Minibinder variants against a bacterial isochorismatase-like protein

The target is a bacterial isochorismatase-like domain-containing protein, and the sequence used here may represent just one domain of it.

Target sequence: MTTLPDRPSTAVLVIDMQNGVVAEAHARDAVVANIAAVVDKARAADVPVVWVQHSDDELPRDSESWRYVPELVRRDGESVVHKHYGDSFEATDLEAVLAERGVGHLVVTGAQTDACIRSTLHGAFTRGYDATLVSDAHTTEDLTRYGAPAPDLVIAHTNLYWHRQSAPGRRGGTVAAAELTFGPKVSDTL

The site is made mostly of loops, with a few helical residues, and is rich in acidic side chains. Facing it is a minibinder of 65 residues.

Starting binder sequence: GPRLSDFTPEKFERALSRFQERHAESYSSPLLMELSRHRYERYYRYLKRKGNAEFLAKLFARLAE

Co-folded model of the target and the binder:
């Protein structure tokens, strides 16, 4: 379990699902639908959903590009964390929001796979959280002209990478959106 | 108010290039400059596709800084 004392709860992170961030993302509509399904499951199980929203010089606050995609609607009582760096914990109130709710396990969705998702997963891990990546609920754009793999390969490689992640007293892992459950059920792979 | 025809791809590329020249010291490598350029271009393409002249004017004003 988590190395954070008195942190038994799970939260879902929805990271940077903003119009400009995902405008040219691989399989955008399918990934957005999967994130919506994860959010619906979380709400049905009284699992908190925390929304992360990025801004910087290329994604200005209050711009149309900065707004969340219309398919993903925040409910009253679900926190929003505003960030300026890749790792959602850096210079934000994310740790305080999660601590207030007794959260020690993160279920991670969003964009971009090879930027804010990558940074936040390791940021959570080094801070003592268990972290599960929803394997079909993250995406990225085609950056092959800058030396990245094709975006489907970036997604697949990241799922492989995170599936096997572990650390002392912490577990990584992946799960598909359709297989994700919240509750006392225990995986046979413990 | 601002018209969509005021914000051509040619004017955008010129404005972005001038902006990056004025702020060249903000980039620690040529690759970071190219990735920043990519993100501005992606934002411009989004606004053009939506026909959003008001936000295009805000983008061009930002690039004039």
């Amino acid at each position: 379990m988590t190395t954070l004392p008195d942190r038994p709860s799970t939260a879902v992170l929805v990271i940077d699902m903003q119009n400009g961030v995902v405008a040219e993302a691989h399989a955008r509509d399918a990934v957005v639908a999967n994130i919506a399904a994860v959010v619906d499951k979380a709400r049905a199980a009284d699992v908190p959903v925390v929304w992360v929203q990025h801004s910087d010089d290329e994604l200005p606050r209050d711009s149309e590009s900065w707004r969340y995609v219309p398919e993903l609607v925040r409910r009253d009582g679900e926190s929003v964390v505003h960030k300026h760096y890749g790792d959602s914990f850096e210079a934000t109130d994310l740790e305080a929001v999660l601590a207030e709710r007794g959260v020690g396990h993160l279920v991670v969705t969003g964009a971009q796979t090879d930027a804010c998702i990558r940074s936040t997963l390791h940021g959570a891990f080094t801070r003592g959280y268990d972290a599960t990546l929803v394997s079909d609920a993250h995406t990225t754009e085609d950056l092959t002209r800058y030396g990245a793999p094709a975006p489907d390969l970036v997604i697949a490689h990241t799922n492989l990478y995170w599936h096997r992640q572990s650390a002392p007293g912490r577990r990584g892992g992946t799960v598909a959106a359709a297989e994700l459950t919240f509750g006392p059920k225990v995986s046979d792979t413990l | 108010g601002p018209r969509l025809s005021d914000f051509t791809p040619e004017k955008f590329e010129r404005a972005l290039s001038r902006f990056q020249e004025r702020h060249a010291e903000s980039y620690s490598s040529p690759l970071l400059m190219e990735l920043s350029r990519h993100r501005y271009e992606r934002y411009y393409r989004y606004l053009k596709r939506k026909g959003n002249a008001e936000f295009l004017a805000k983008l061009f004003a930002r690039l004039a800084e």

All structures and binding effects described here are computed predictions, with no experimental measurement behind them.

In the starting model, the binder's second helix supplies nearly the whole interface. Binder L35 and H38 meet the target loop carrying E141, L143 and Y146, while binder S36, R39 and Y40 gather around target D57 and E58. Further along, binder R42, R45 and Y46 face the target stretch from N19 to E24. Binder Y43 rests against target S65, and F55, in the binder's third helix, against target E64. Each mutant is made from and compared with the reference, meaning the best design so far, which at first is the starting binder.

The mutant Y40->W/R42->E, with both swaps in the second helix, ranks far lower than the reference. Binder Y40 normally hydrogen-bonds to the backbone of target D57 and leans on E58, while binder R42 bonds to the backbone of target G20, lies against E24 and forms a salt bridge with E141. The mutant cannot be placed reliably, so its contacts are unknown. A glutamate between target acids would plausibly be repelled, but the bulkier tryptophan may share the blame.

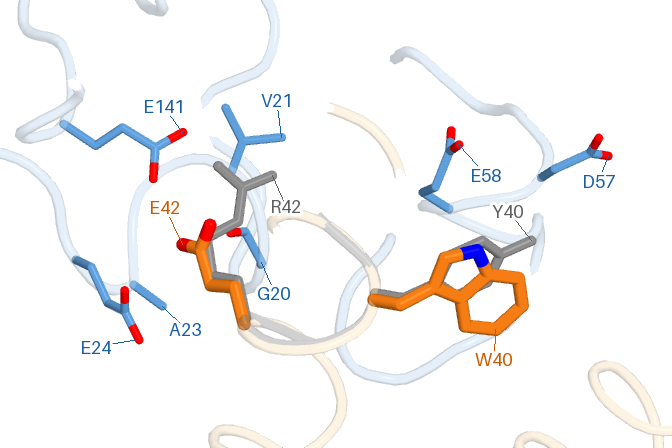
Binder swaps Y40->W/R42->E, overlaid on the reference pose near target G20, E24, D57, E58 and E141, with old side chains in gray, new ones in orange and target residues in blue. In every panel, a dashed line is a polar contact in that particular model; the text counts only contacts that most of the models share.

With R45->M, also in the second helix, predicted affinity decreases sharply. In the reference, binder R45 makes a salt bridge with target E24. Methionine is similarly long and flexible but has no charge, and the model finds no dependable binding arrangement for it. This suggests that the charge pair helps hold the helix in position.

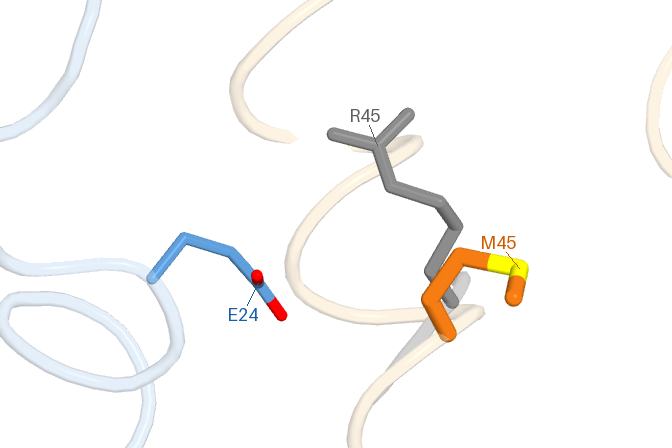
Binder swap R45->M beside target E24.

Computed binding goes up substantially with F19->Y/F55->E, in the first and third helices, and this mutant becomes the reference. Binder position 19 has no lasting contact with the target as either residue. Binder E55 lies against target E64, as the phenylalanine does, and binder R62 gains contact with target P60. The third helix may settle more favorably, but the contacts do not readily explain so large a gain, and neither swap can be credited alone. Both are carried forward.

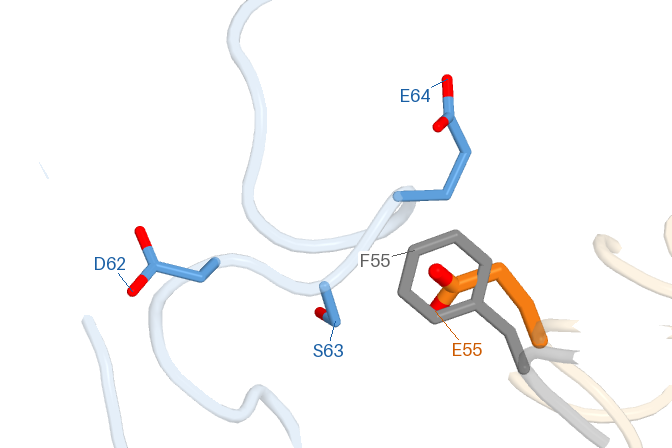
Binder swap F55->E with target D62, S63 and E64.

The second-helix swap R39->K leaves predicted affinity about the same, and the reference keeps its arginine. Binder R39 both lies along target E58 and forms a salt bridge with it, whereas lysine keeps only the close contact. That particular bridge therefore seems dispensable, at least when a long, positive side chain stays beside the acidic loop.

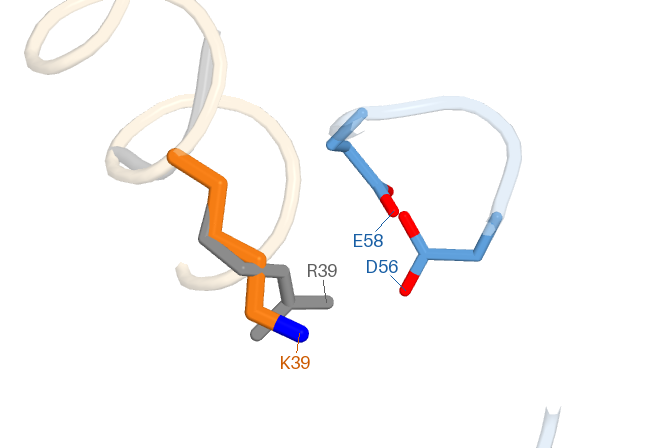
Binder swap R39->K near target D56 and E58.

For R42->N/R62->K, spanning the second and third helices, computed binding goes down steeply. The short asparagine still hydrogen-bonds to target E141, but loses the salt bridge, the bond to the backbone of target G20 and the contact with target E24. Binder K62 only grazes target D57, where the arginine rests on P60. The bridge from binder R45 to target E24 also disappears. Lost reach and charge at position 42 is a likely cause, although the two swaps are not separated.

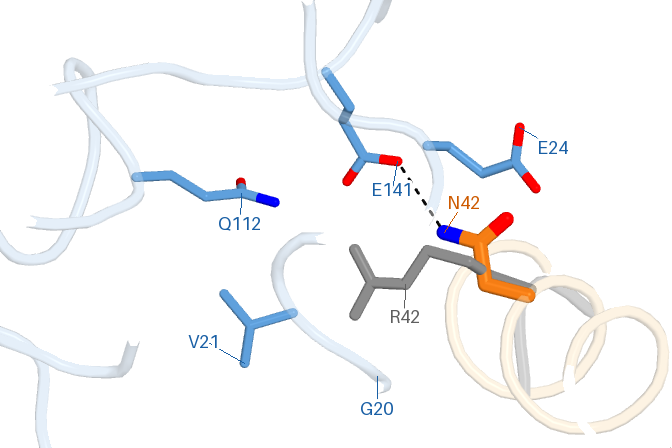
Binder swap R42->N among target G20, V21, E24, Q112 and E141.

The mutant E41->Q, which removes a negative charge from the second helix, ranks about level with the reference and is not kept. Binder E41 forms a salt bridge with target R145 in the current reference, and glutamine makes only glancing contact there. Meanwhile, binder E55 and R62 gain hydrogen bonds to the backbones of target E64 and D57, respectively. Either the bridge contributes little or these bonds offset its loss.

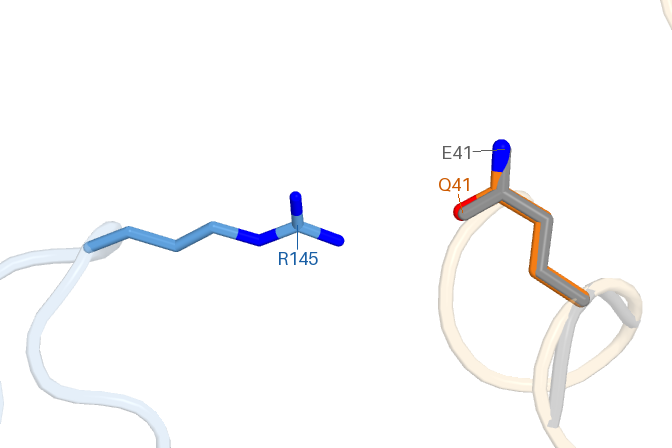
Binder swap E41->Q next to target R145.

Predicted affinity decreases with S36->A/H38->F, both in the second helix. Alanine touches target E58 but cannot make the serine's hydrogen bond to it. Phenylalanine sits against target E141, L143 and Y146 like the histidine, but lacks its hydrogen bond to E141. Binder R62 gains a salt bridge and other contacts with target D57, without making up the difference. The polar groups appear to add something beyond filling space, though this pair cannot show which matters more.

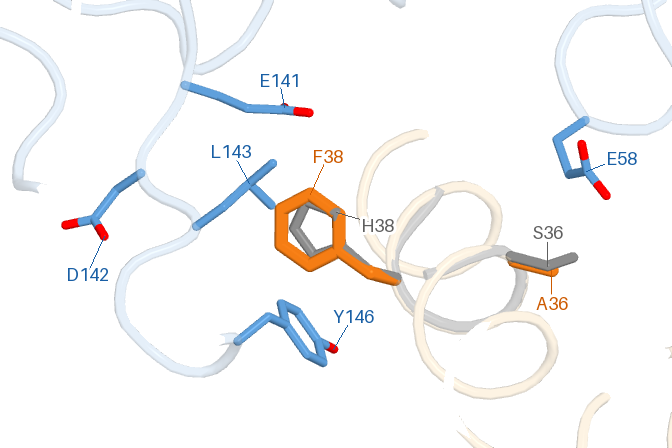
Binder swaps S36->A/H38->F with target E58, E141, L143 and Y146.

With R39->N, the design ranks far lower. Asparagine remains in contact with target E58 but forms no salt bridge. Binder Y46 also loses the contact it has with target E64 in this reference, while binder R62 gains a bond to the backbone of target D57. Since lysine gives up the same bridge at no evident cost, the likelier problem is the loss of positive charge, side-chain length or both.

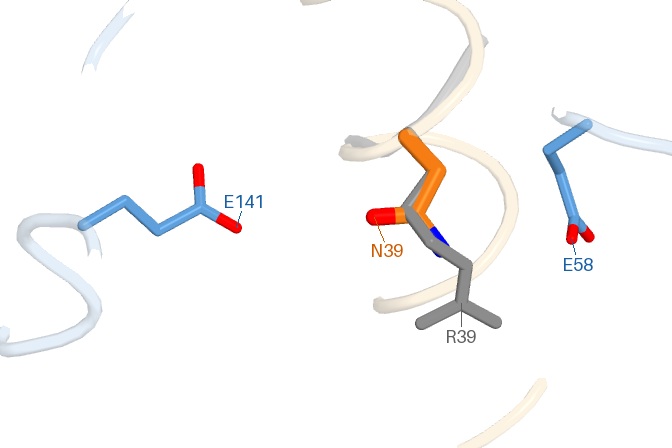
Binder swap R39->N near target E58 and E141.

The swap R45->V brings a large decrease in predicted affinity. Valine scarcely reaches target E24, so the salt bridge is gone, and its neighbors loosen too: binder R42 loses contact with target E24, and binder Y46 with target A23. A new bridge from binder R62 to target D57 does not compensate. Valine is short, uncharged and less suited to a helix than arginine, any of which could unsettle this end of the interface.

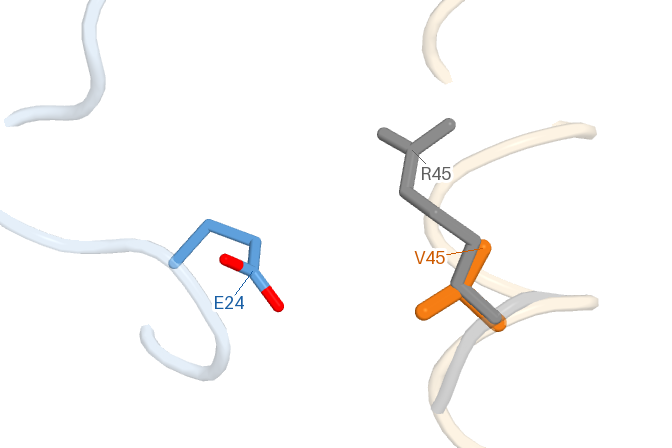
Binder swap R45->V facing target E24.

Computed binding goes down with R45->Y at the same position. The tyrosine makes no persistent contact with the target, although binder R62 engages target D57 through both its backbone and its side chain. The penalty is smaller than with valine, yet a large polar ring still does not replace arginine. Methionine, valine and tyrosine all lack a positive charge, which points to pairing with target E24 as this position's job.

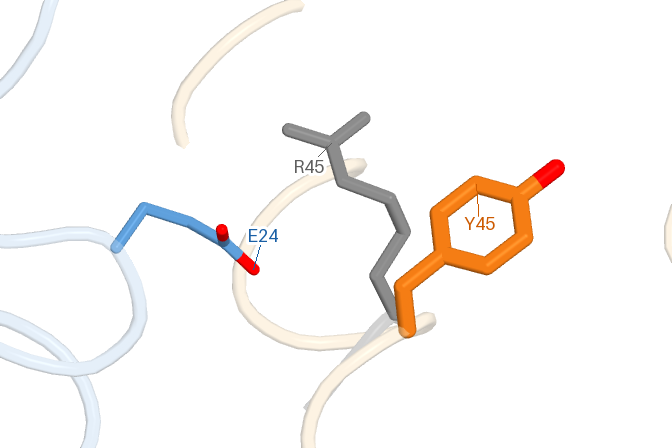
Binder swap R45->Y alongside target E24.

The second-helix mutant E41->D/Y46->H ranks lower than the reference. The shorter aspartate loses the salt bridge to target R145 and finds no stable partner. Histidine keeps the tyrosine's contacts with target A23 and E64 and adds a hydrogen bond to E64, but no longer touches N19. Because E41->Q tolerates loss of the bridge, suspicion falls on position 46, though aspartate's weaker preference for helices could also contribute.

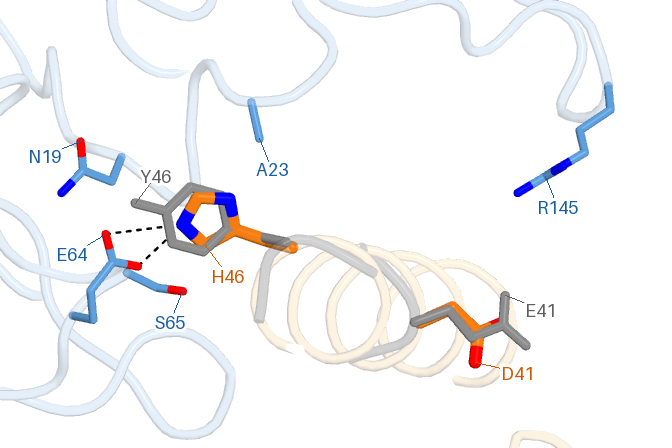
Binder swaps E41->D/Y46->H with target N19, A23, E64, S65 and R145.

With Y43->I in the second helix, predicted affinity increases greatly, and this mutant becomes the reference. Tyrosine lies against target P60 and S65, whereas isoleucine keeps only S65. The gains appear elsewhere: binder R42 now meets target V21, and binder E55 touches target S63 and hydrogen-bonds to the backbone of E64. Binder Y46 gives up its contact with target E64. A compact hydrophobic side chain may let the surrounding residues seat more closely than the long aromatic one allows. I43 is carried forward with Y19 and E55.

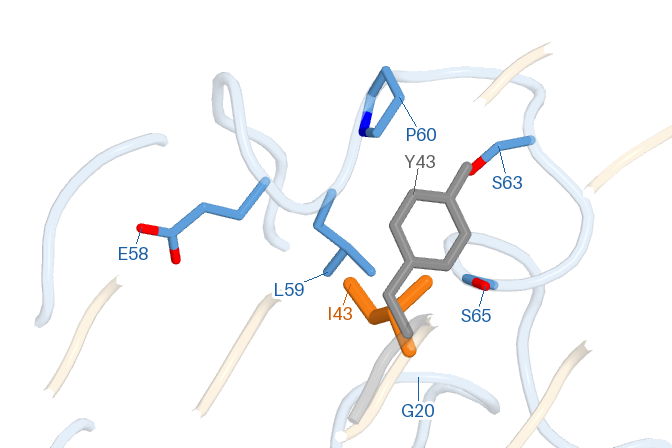
Binder swap Y43->I among target G20, E58, L59, P60, S63 and S65.

Against this reference, R39->G sends computed binding far down. Without a side chain, the position loses its salt bridge to target E58 and hardly contacts it at all. Binder R42 also parts from target V21, and binder R45 loses its bridge to target E24. The result fits a need for length and charge at position 39, and glycine's flexibility may additionally weaken the helix that presents these arginines.

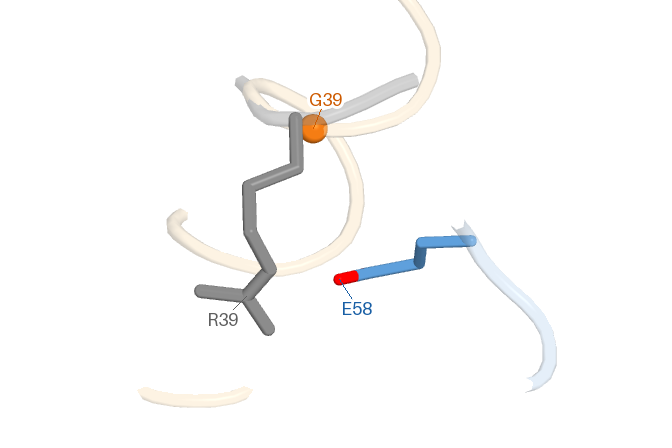
Binder swap R39->G beside target E58.

The pair H38->Y/L47->V, both in the second helix, decreases predicted affinity. In this reference, binder H38 hydrogen-bonds to target R145 as well as E141. Tyrosine preserves the E141 bond and the fit against target E141, L143 and Y146, but not the bond to R145. Binder L47 only brushes target E64 and S65, and valine brushes S65 alone. Elsewhere, binder I43 gains target G20 while binder R42 loses V21. The larger ring may suit the loop less well, but an effect of valine on the helix cannot be excluded.

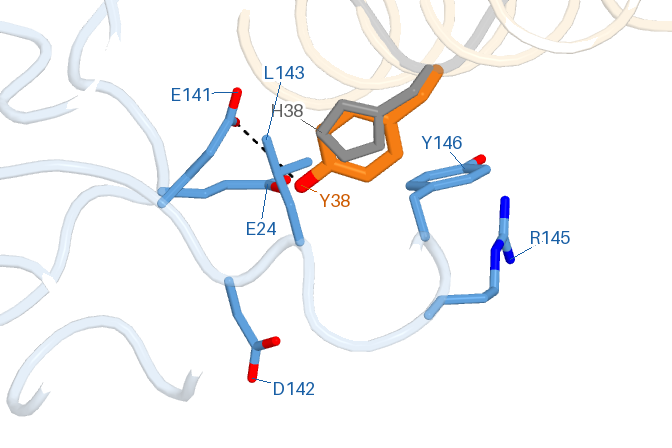
Binder swap H38->Y near target E141, L143, R145 and Y146.

On its own, H38->I ranks lower. Isoleucine keeps the hydrophobic contacts with target L143 and Y146 but cannot hydrogen-bond to E141 or R145. The surroundings rearrange: binder E34 takes up contact with target Y146 as binder L31 and L35 lose it, binder L47 meets target E64, and binder R42 fits less closely against target E141. This single swap supports the view that histidine suits the loop by combining a small ring with hydrogen-bonding atoms.

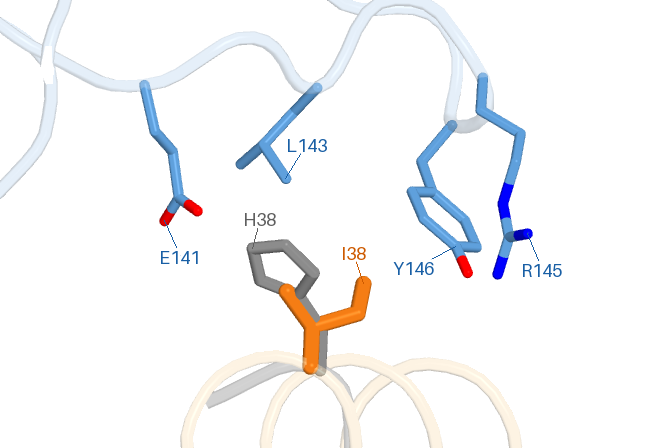
Binder swap H38->I with target E141, L143, R145 and Y146.

Computed binding goes down for Y46->T, further along the second helix. Threonine still touches target A23 but falls short of N19. Binder R42 also loses target V21, and binder E55 loses target S63. Histidine at this position likewise misses target N19, so the tyrosine's reach across this part of the site is probably useful.

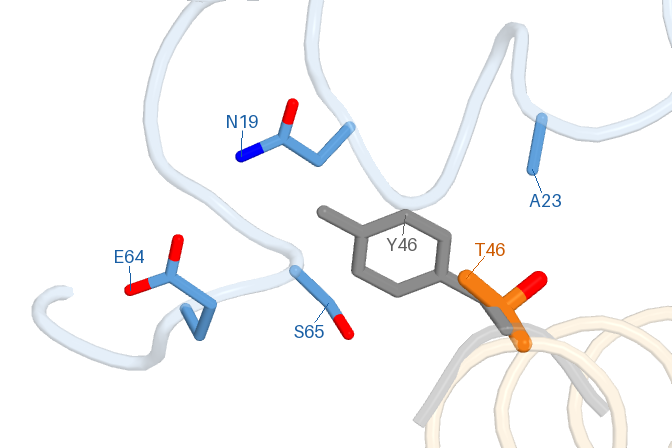
Binder swap Y46->T near target N19, A23, E64 and S65.

The best design overall is the reference carrying F19->Y/Y43->I/F55->E. It ranks far higher than the starting binder, and its interface is predicted with confidence.

Final binder sequence: GPRLSDFTPEKFERALSRYQERHAESYSSPLLMELSRHRYERIYRYLKRKGNAEELAKLFARLAE

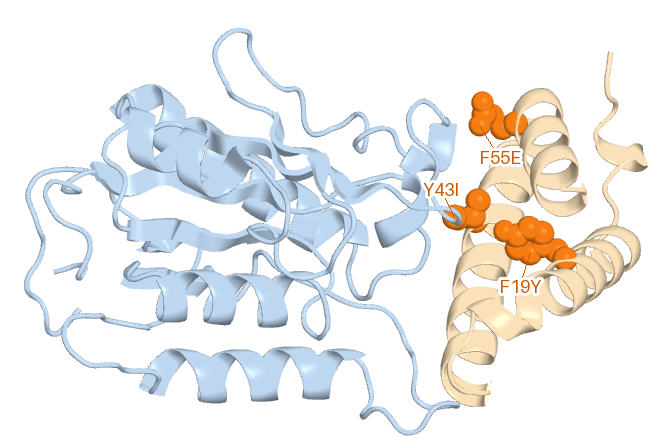
The whole final complex, with the target in pale blue, the binder in pale orange and the side chains that differ from the start as orange spheres.

For this target, the predictions favor a helix that presents long, positive side chains to the acidic loops. Binder R45 pairs with target E24, and every uncharged replacement tried ranks lower. Binder position 39 takes arginine or lysine beside target E58. Binder R42 links target G20, V21, E24 and E141 and looks central, although it is only ever changed alongside another residue. Around these charges, the models favor histidine at binder position 38 for target E141 and R145, tyrosine at 46 to span target N19 and A23, and compact isoleucine over tyrosine at 43.

In supporting roles, binder S36 and Y40 offer hydrogen bonds to target E58 and D57, binder L31 and L35 cover target Y146, and binder R62 rests on target P60, though none is tested alone. Binder Y19 and E55 are favored as a pair, and position 41 tolerates glutamine. The predictions argue against shortening and neutralizing the arginines at 39, 42 and 45, placing an acid among the target's acids, trading the hydrogen bonds at 38 for hydrophobic bulk, or shrinking the side chain at 46.